The binder covered a patch of the crossover junction endodeoxyribonuclease RuvC from Bdellovibrionales made up of an exposed strand edge, a neighbouring helix with both nonpolar and charged side chains, and a loop on the strand's other side. Every effect on binding described here was calculated from modelled structures, and nothing was measured in the laboratory.

Target sequence: MIILGIDPGSRFLGYGVVSVQGTKMTPIDYGVLKFDPDVPLSERLQSIGLGVRELFDRYKPEHLSLEKIFLGKNADSAFKMGHARGVVIYESLLANCKVYEYATRVVKKGITGNGGAEKEHVRLVVRNMLQIGPVKSLDASDALAMACFHATQLRMIDLKQRSKQQELA

Starting minibinder sequence: ERERLVRELEELRRERKRRRLEVEGLEVLVEFTGPDDPSPDPDYVEATVYIRFGNRSLTQYSENPGMTAEEVAERLERLARYMQQ

The predicted pose of the binder on its target:
């Protein structure tokens, strides 16, 4: 199974691609999409969509692991992130990729044991889990963390899906 | 044309260079670099793709060293088609 993790943003979008077989996680690719901050948000959203579409076409992930929106200290930034996030979800559904959403604190707790963990600590743990060298971008690291956390949830998701199908049948 | 693009990208990748190219009518900038730190893998290459269309731009930076010239060519052609839609 291929999982795509995304750390959405209107200027920087982190992505992480992980292959999962049983309990084994193999990193496929990770990096950052950057968009021009000097163009209007509407034009940036098109670039976000095109960039993300290329990721879906290239890696053909079965599941998308996406961070839930948190309305923090700046409503304008949260609003722009919501737009970017909406584009990502739209492209995922066009690619027949199932969307799973996780709160940042839940992901941090699942990865490090501490829901308030610093980003650097999360990056260190992700590197160890995937057996990879330094990850230069924190956006890429956060996206990998989203993918890795989702991978740890696959058994519970599968059990829930089977129970629901039996109930409806 | 794909074959010609791939040969050019193979040269850039091997030499760790950057070059402006025209792909399906769009100007792109492709850059291949080695690691910032010393690396035990001499074949490690990072790829950065900069695509411009009108006043829009998209930069993709991959940290995974496995990207081949063929994969970069496919990416460039796909993105160029998308940018023209």
């Amino acid at each position: 199974m291929i999982i795509l993790g995304i750390d959405p943003g209107s200027r920087f979008l982190g992505y992480g691609v992980v292959s999962v077989q049983g309990t084994k996680m193999t990193p496929i690719d990770y990096g950052v999409l950057k968009f021009d901050p000097d163009v209007p948000l509407s034009e940036r959203l098109q670039s976000i969509g095109l960039g993300v579409r290329e990721l879906f076409d290239r890696y053909k992930p079965e599941h998308l692991s996406l961070e839930k929106i948190f309305l923090g200290k700046n409503a304008d930034s949260a609003f722009k992130m919501g737009h970017a996030r909406g584009v990502v979800i739209y492209e995922s559904l066009l690619a027949n990729c199932k969307v799973y959403e996780y709160a940042t604190r839940v992901v941090k707790k699942g990865i490090t044991g501490n829901g308030g963990a610093e980003k650097e600590h999360v990056r260190l743990v992700v590197r160890n889990m995937l057996q990879i060298g330094p990850v230069k971008s924190l956006d890429a690291s956060d996206a990998l963390a989203m993918a890795c956390f989702h991978a740890t949830q696959l058994r519970m998701i599968d059990l829930k899906q089977r129970s629901k199908q039996q109930e409806l049948a | 044309e794909r074959e010609r693009l791939v040969r050019e990208l193979e040269e850039l990748r091997r030499e760790r260079k950057r070059r402006r190219l025209e792909v399906e009518g769009l100007e792109v900038l492709v850059e291949f670099t080695g690691p910032d730190d010393p690396s035990p893998d001499p074949d490690y290459v990072e790829a950065t793709v900069y695509i411009r269309f009108g006043n829009r731009s998209l930069t993709q930076y991959s940290e995974n060293p496995g990207m081949t010239a063929e994969e970069v060519a496919e990416r460039l052609e796909r993105l160029a088609r998308y940018m023209q839609q």

In the starting model, the binder's fourth strand paired with that edge, with Thr59, Tyr61 and Glu63 making backbone hydrogen bonds to target Lys34, Val32 and Tyr30. Its second helix lay against the target helix around Glu54, and its Glu46 formed a salt bridge with target Lys136 in the loop. Each round mutated the working design, the best binder up to that point.

Round 1 combined p.Glu63Tyr and p.Arg78Pro, and predicted affinity was lower. Glu63 had hydrogen-bonded to the backbone of target Tyr30, Lys136 and Ser137, while Arg78 had formed a salt bridge with target Glu54. The variant could not be placed reliably. Lost polar contacts or a proline-disrupted helix could each be responsible, and both mutations were dropped.

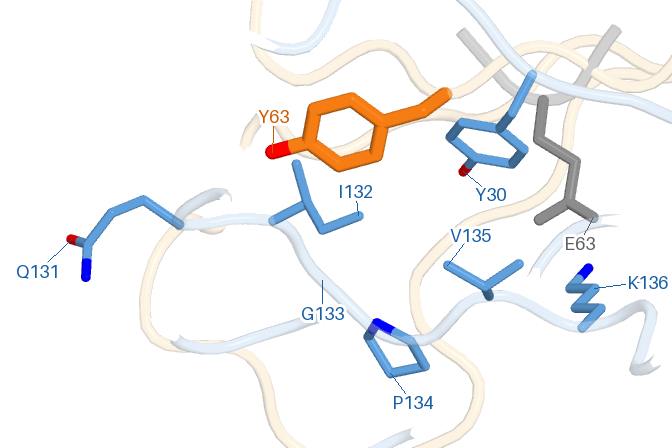
The p.Glu63Tyr site near target Tyr30, Val135 and Lys136, with the old side chain gray, the new one orange and target residues blue. Each close-up shows one of several predicted models, with close polar atoms joined by dashes; the description keeps to bonds found in a majority of the models.

Round 2 introduced p.Leu58Arg, which lowered predicted affinity. Leu58 had rested against target Phe35, and the arginine variant gave no dependable model of the complex. A charged group probably suited this nonpolar spot poorly, and leucine stayed.

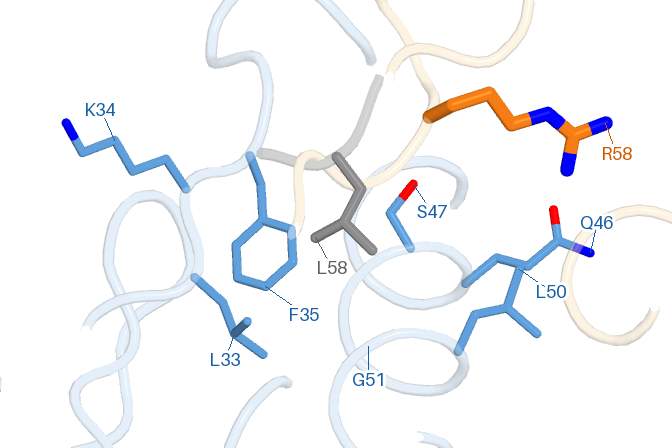
The p.Leu58Arg variant laid onto the earlier design's pose, near target Leu33, Phe35 and Leu50.

With p.Tyr82Arg in round 3, predicted affinity was lower. Tyr82, on the second helix, had lain against target Arg53 and Glu54 and hydrogen-bonded to Asp57. The variant's position on the target was uncertain, but losing a flat ring and adding positive charge near Arg53 may both have mattered. Tyrosine was retained.

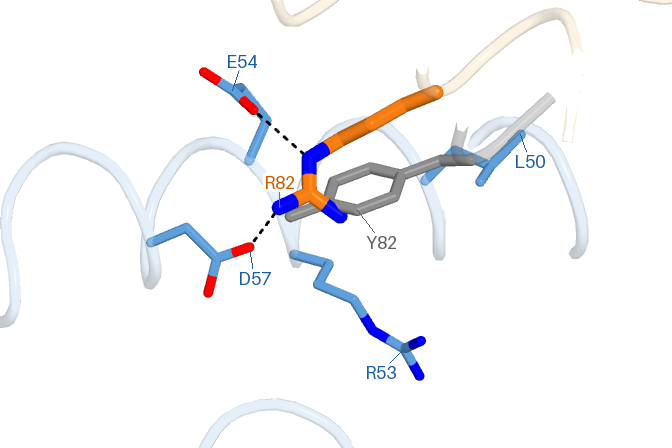
The p.Tyr82Arg site with target Leu50, Arg53, Glu54 and Asp57.

Round 4 tested p.Glu71Met and left predicted affinity essentially unchanged. Glu71, in the same helix, had only grazed target Arg58, whereas methionine made a hydrogen bond to it involving backbone. The position appeared peripheral, and the mutation was not kept.

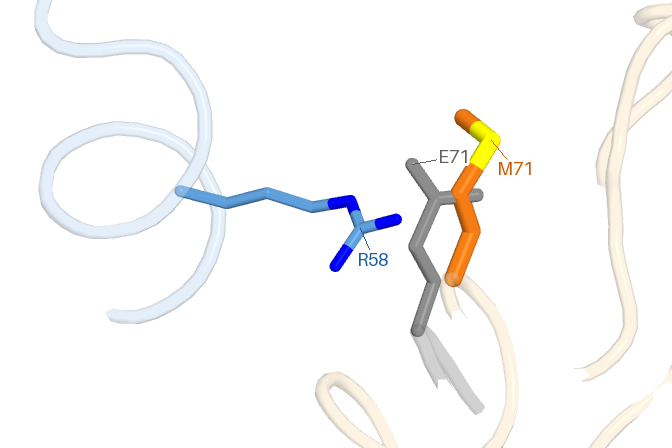
The p.Glu71Met site beside target Arg58.

In round 5, p.Arg75Met gave a much higher predicted affinity. Arg75 had pressed against target Arg58, bringing like charges together. Methionine instead packed against target Glu54, and new contacts formed from binder Phe53 to target Leu50 and from binder Leu58 to target Leu33 and Gly51. Removing the repulsion plausibly let the surfaces settle together. This variant became the working design.

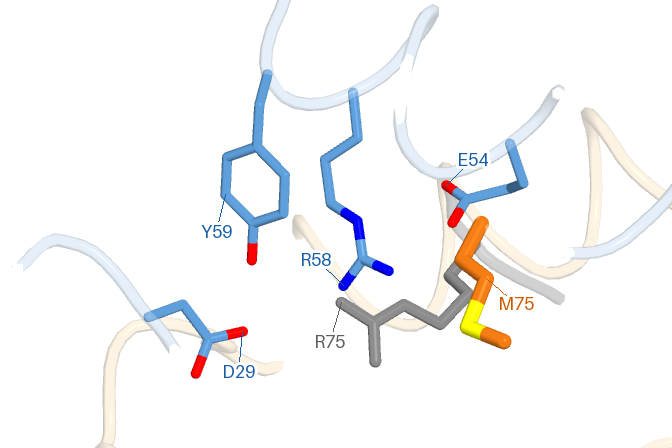
The p.Arg75Met site among target Asp29, Glu54, Arg58 and Tyr59.

Round 6 brought p.Leu58Lys, and predicted affinity was far lower. Leucine had nestled against target Leu33, Phe35 and Gly51, but lysine merely brushed Lys34 and Ser47. Binder Phe53 also lost target Leu50, and binder Arg56 lost its hydrogen bond to target Gln46. Like the arginine result, this suggested a pocket intolerant of positive charge, and the mutation was discarded.

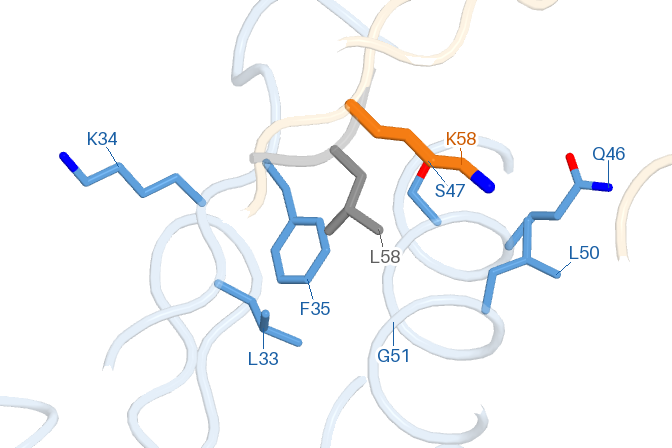
The p.Leu58Lys site with target Leu33, Lys34, Phe35, Ser47 and Gly51.

After p.Tyr61Arg in round 7, predicted affinity was about level. Arginine preserved the backbone hydrogen bond to target Val32 and added packing there, but brought its charge near target Lys34. Strand pairing runs through the main chain, which may explain the tolerance. The working design kept tyrosine.

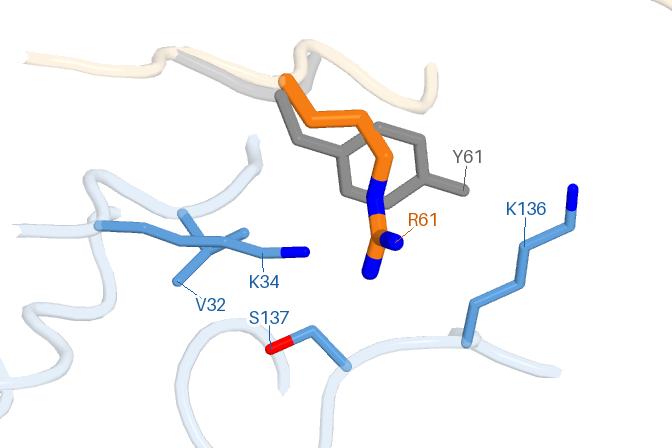
The p.Tyr61Arg site near target Val32 and Lys34.

Round 8 made p.Gln60Ile, and predicted affinity was higher. Gln60 had hydrogen-bonded to target Tyr15 and Arg58 and packed against Tyr15 and Leu33. Isoleucine retained only the Leu33 contact, while binder Leu58 shifted from target Leu33 to Leu50 and binder Tyr61 packed against target Val32. A branched, nonpolar residue that favors strands was apparently worth more than the lost hydrogen bonds. It joined Met75 in the working design.

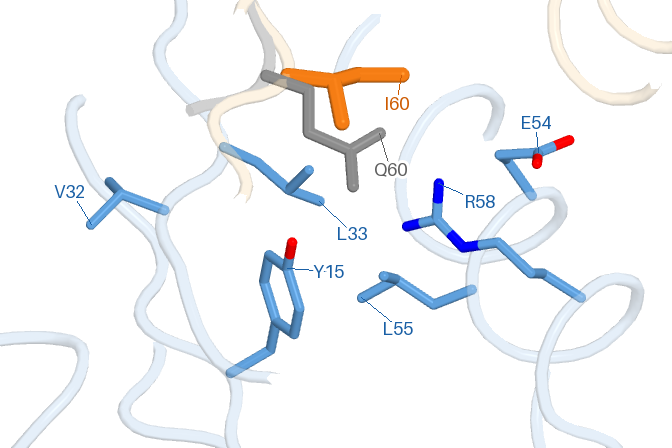
The p.Gln60Ile site with target Tyr15, Leu33 and Arg58.

Round 9 paired p.Glu8Leu with p.Phe53His, with no appreciable change in predicted affinity. Position 8, in the first helix, had no lasting target contact as either residue. Phe53, in the third strand, had touched target Gln46, Ser47 and Leu50, and histidine lost these contacts. Gains elsewhere, including binder Leu79 against target Leu50, may have compensated. Neither mutation was adopted.

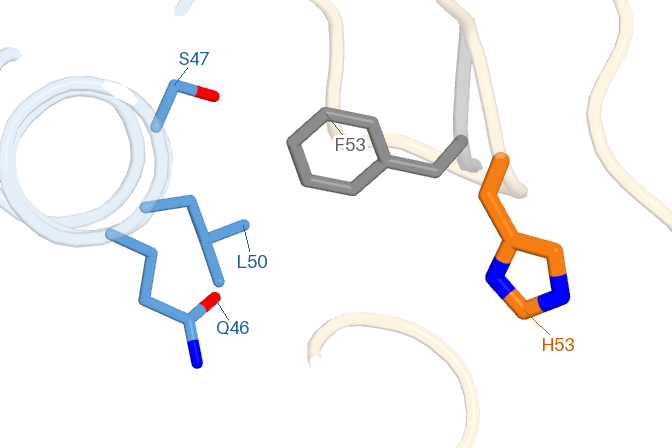
The p.Phe53His site facing target Gln46, Ser47 and Leu50.

Round 10 joined p.Met67Ser and p.Arg78Gln, for a lower predicted affinity. Met67, in a loop, had leaned on target Arg58, a contact serine did not maintain. Gln78 packed against target Asp57 and Arg58 but gave up arginine's salt bridge with Glu54. Either loss could explain the decline, and both mutations were set aside.

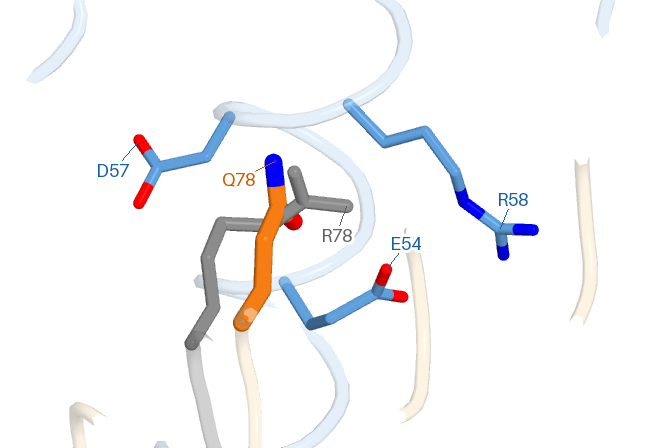
The p.Arg78Gln site beside target Glu54, Asp57 and Arg58.

Together, p.Asp37Glu and p.Glu71Ala in round 11 raised predicted affinity. Asp37, in a loop, had made no persistent contact, while the longer glutamate formed a salt bridge with target Arg127 and packed against Pro134. Nearby, binder Pro40 gained target Ile132 and Gly133. Position 71 held no steady contact before or after. The added reach was a plausible explanation, although neither mutation was tested alone. Both entered the working design.

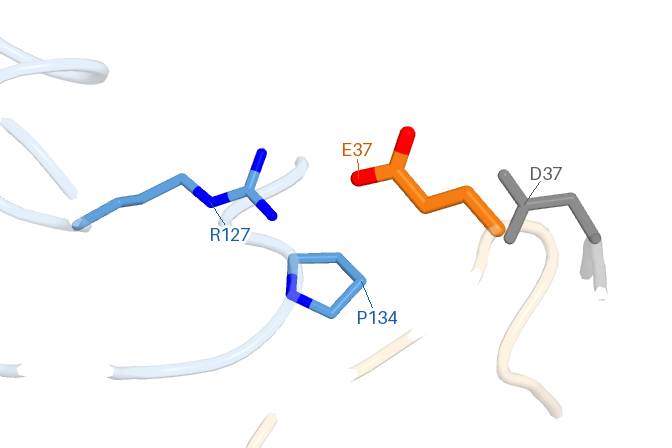
The p.Asp37Glu site with target Arg127 and Pro134.

In round 12, p.Pro38Ser left predicted affinity much as it was. Proline had skimmed target Pro134, and serine made similarly faint contact with Pro134 and Lys136. Neighbouring loop residues lost some packing while binder Met67 regained target Arg58, possibly an even trade. Proline remained.

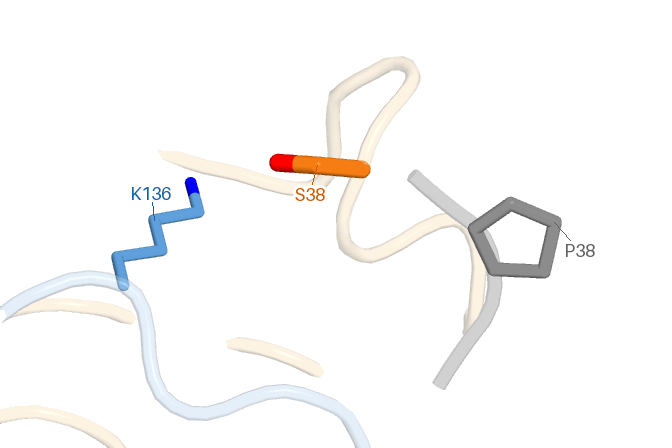
The p.Pro38Ser site near target Lys136, with the old binder laid onto the new pose.

Round 13 combined p.Pro38Ser with p.Glu46Tyr, and predicted affinity held steady. Serine again made only glancing contacts. Tyr46, in the third strand, still packed against target Lys136 but could not form glutamate's salt bridge. Since serine alone had been neutral, that bridge seemed dispensable here, perhaps because binder Asp36 also lay near the lysine. The pair was not kept.

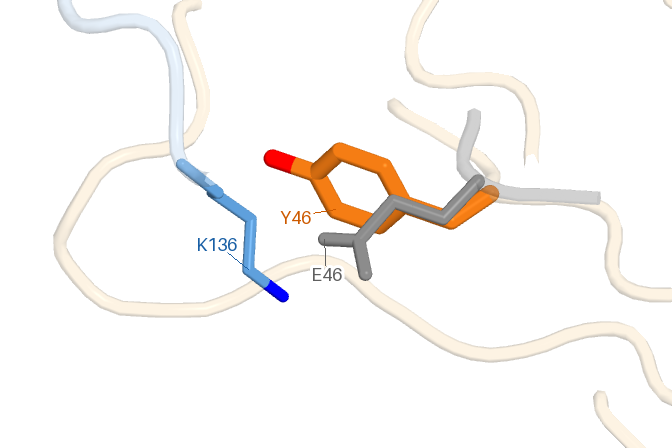
The p.Glu46Tyr site beside target Lys136.

For p.Glu46Tyr with p.Leu58Val in round 14, predicted affinity was lower. Tyrosine again kept the packing against target Lys136 without the salt bridge. Leu58 had reached target Phe35, Leu50 and Gly51, whereas the shorter valine reached only Phe35. Given the previous round, an underfilled pocket was the likelier cause, though valine was not tested alone. Both mutations were dropped.

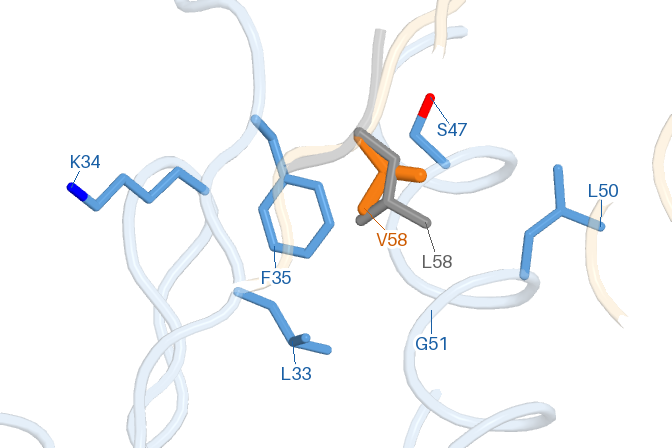
The p.Leu58Val site with target Phe35, Leu50 and Gly51.

Round 15 tried p.Asn55Lys, and predicted affinity was about the same. Asn55, in the loop before the fourth strand, had hydrogen-bonded to target Glu43, while lysine only grazed target Asp36 and Val39. An exposed hydrogen bond competes with water and may have contributed little. Asparagine stayed.

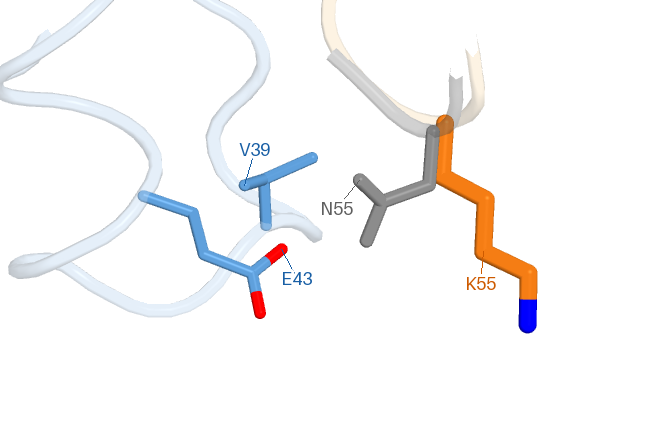
The p.Asn55Lys site near target Val39 and Glu43.

Round 16 coupled p.Glu46Tyr with p.Ser62Asn and made no clear difference to predicted affinity. Asn62 kept serine's hydrogen bond to target Asp29 and added another to Tyr15. Tyr46 no longer held target Lys136, and binder Asp36 lost its salt bridge there too. Gains along the strand may have offset losses at the loop, and neither mutation was retained.

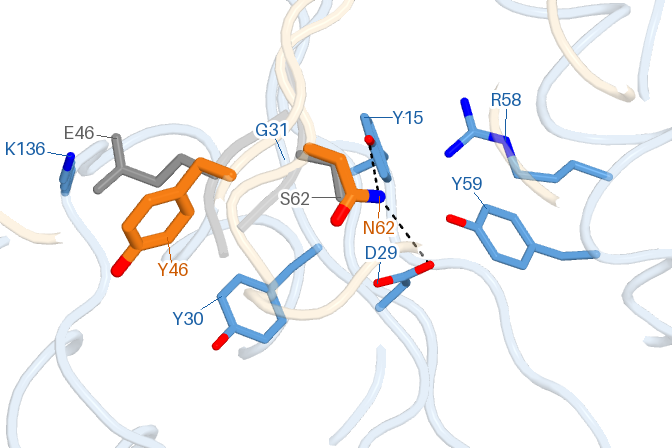
The p.Ser62Asn and p.Glu46Tyr sites with target Tyr15, Asp29, Tyr30 and Lys136.

The best design was therefore the one from round 11, carrying p.Asp37Glu, p.Gln60Ile, p.Glu71Ala and p.Arg75Met. Its predicted affinity was much higher than that of the start, and its interface was modelled with confidence.

Final sequence: ERERLVRELEELRRERKRRRLEVEGLEVLVEFTGPDEPSPDPDYVEATVYIRFGNRSLTIYSENPGMTAEAVAEMLERLARYMQQ

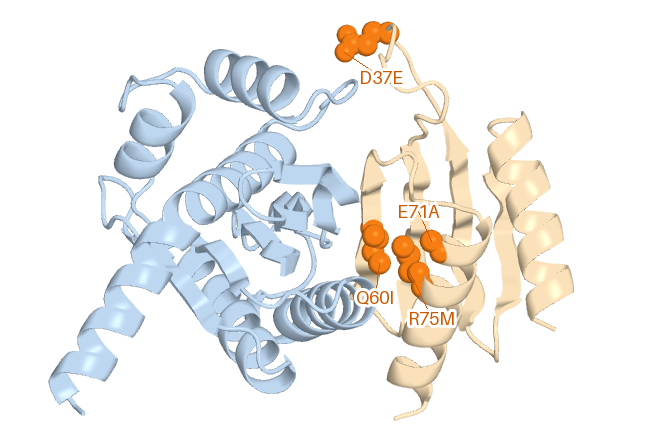
The whole final complex, with the target pale blue, the binder pale orange and side chains that differ from the start as orange spheres.

The predictions favored a binder strand paired with target Tyr30, Val32 and Lys34, with nonpolar side chains between the pairing positions. Binder position 58 did best as leucine, reaching target Phe35, Leu50 and Gly51, and position 60 as isoleucine against target Leu33. On the binder's helix, they favored uncharged methionine at 75 and tyrosine at 82, both against target Glu54. Arg78 and Glu63 seemed worth preserving, though they were only replaced alongside other mutations. A glutamate at 37, long enough to reach target Arg127, belonged to a favorable pair, while binder positions 38, 46, 55, 61 and 71 appeared tolerant of the changes tried.

The predictions argued against positive charge at binder position 58, probably against a shorter side chain there, and against arginine at 82. They also disfavored arginine at 75, where it crowded the like charge of target Arg58.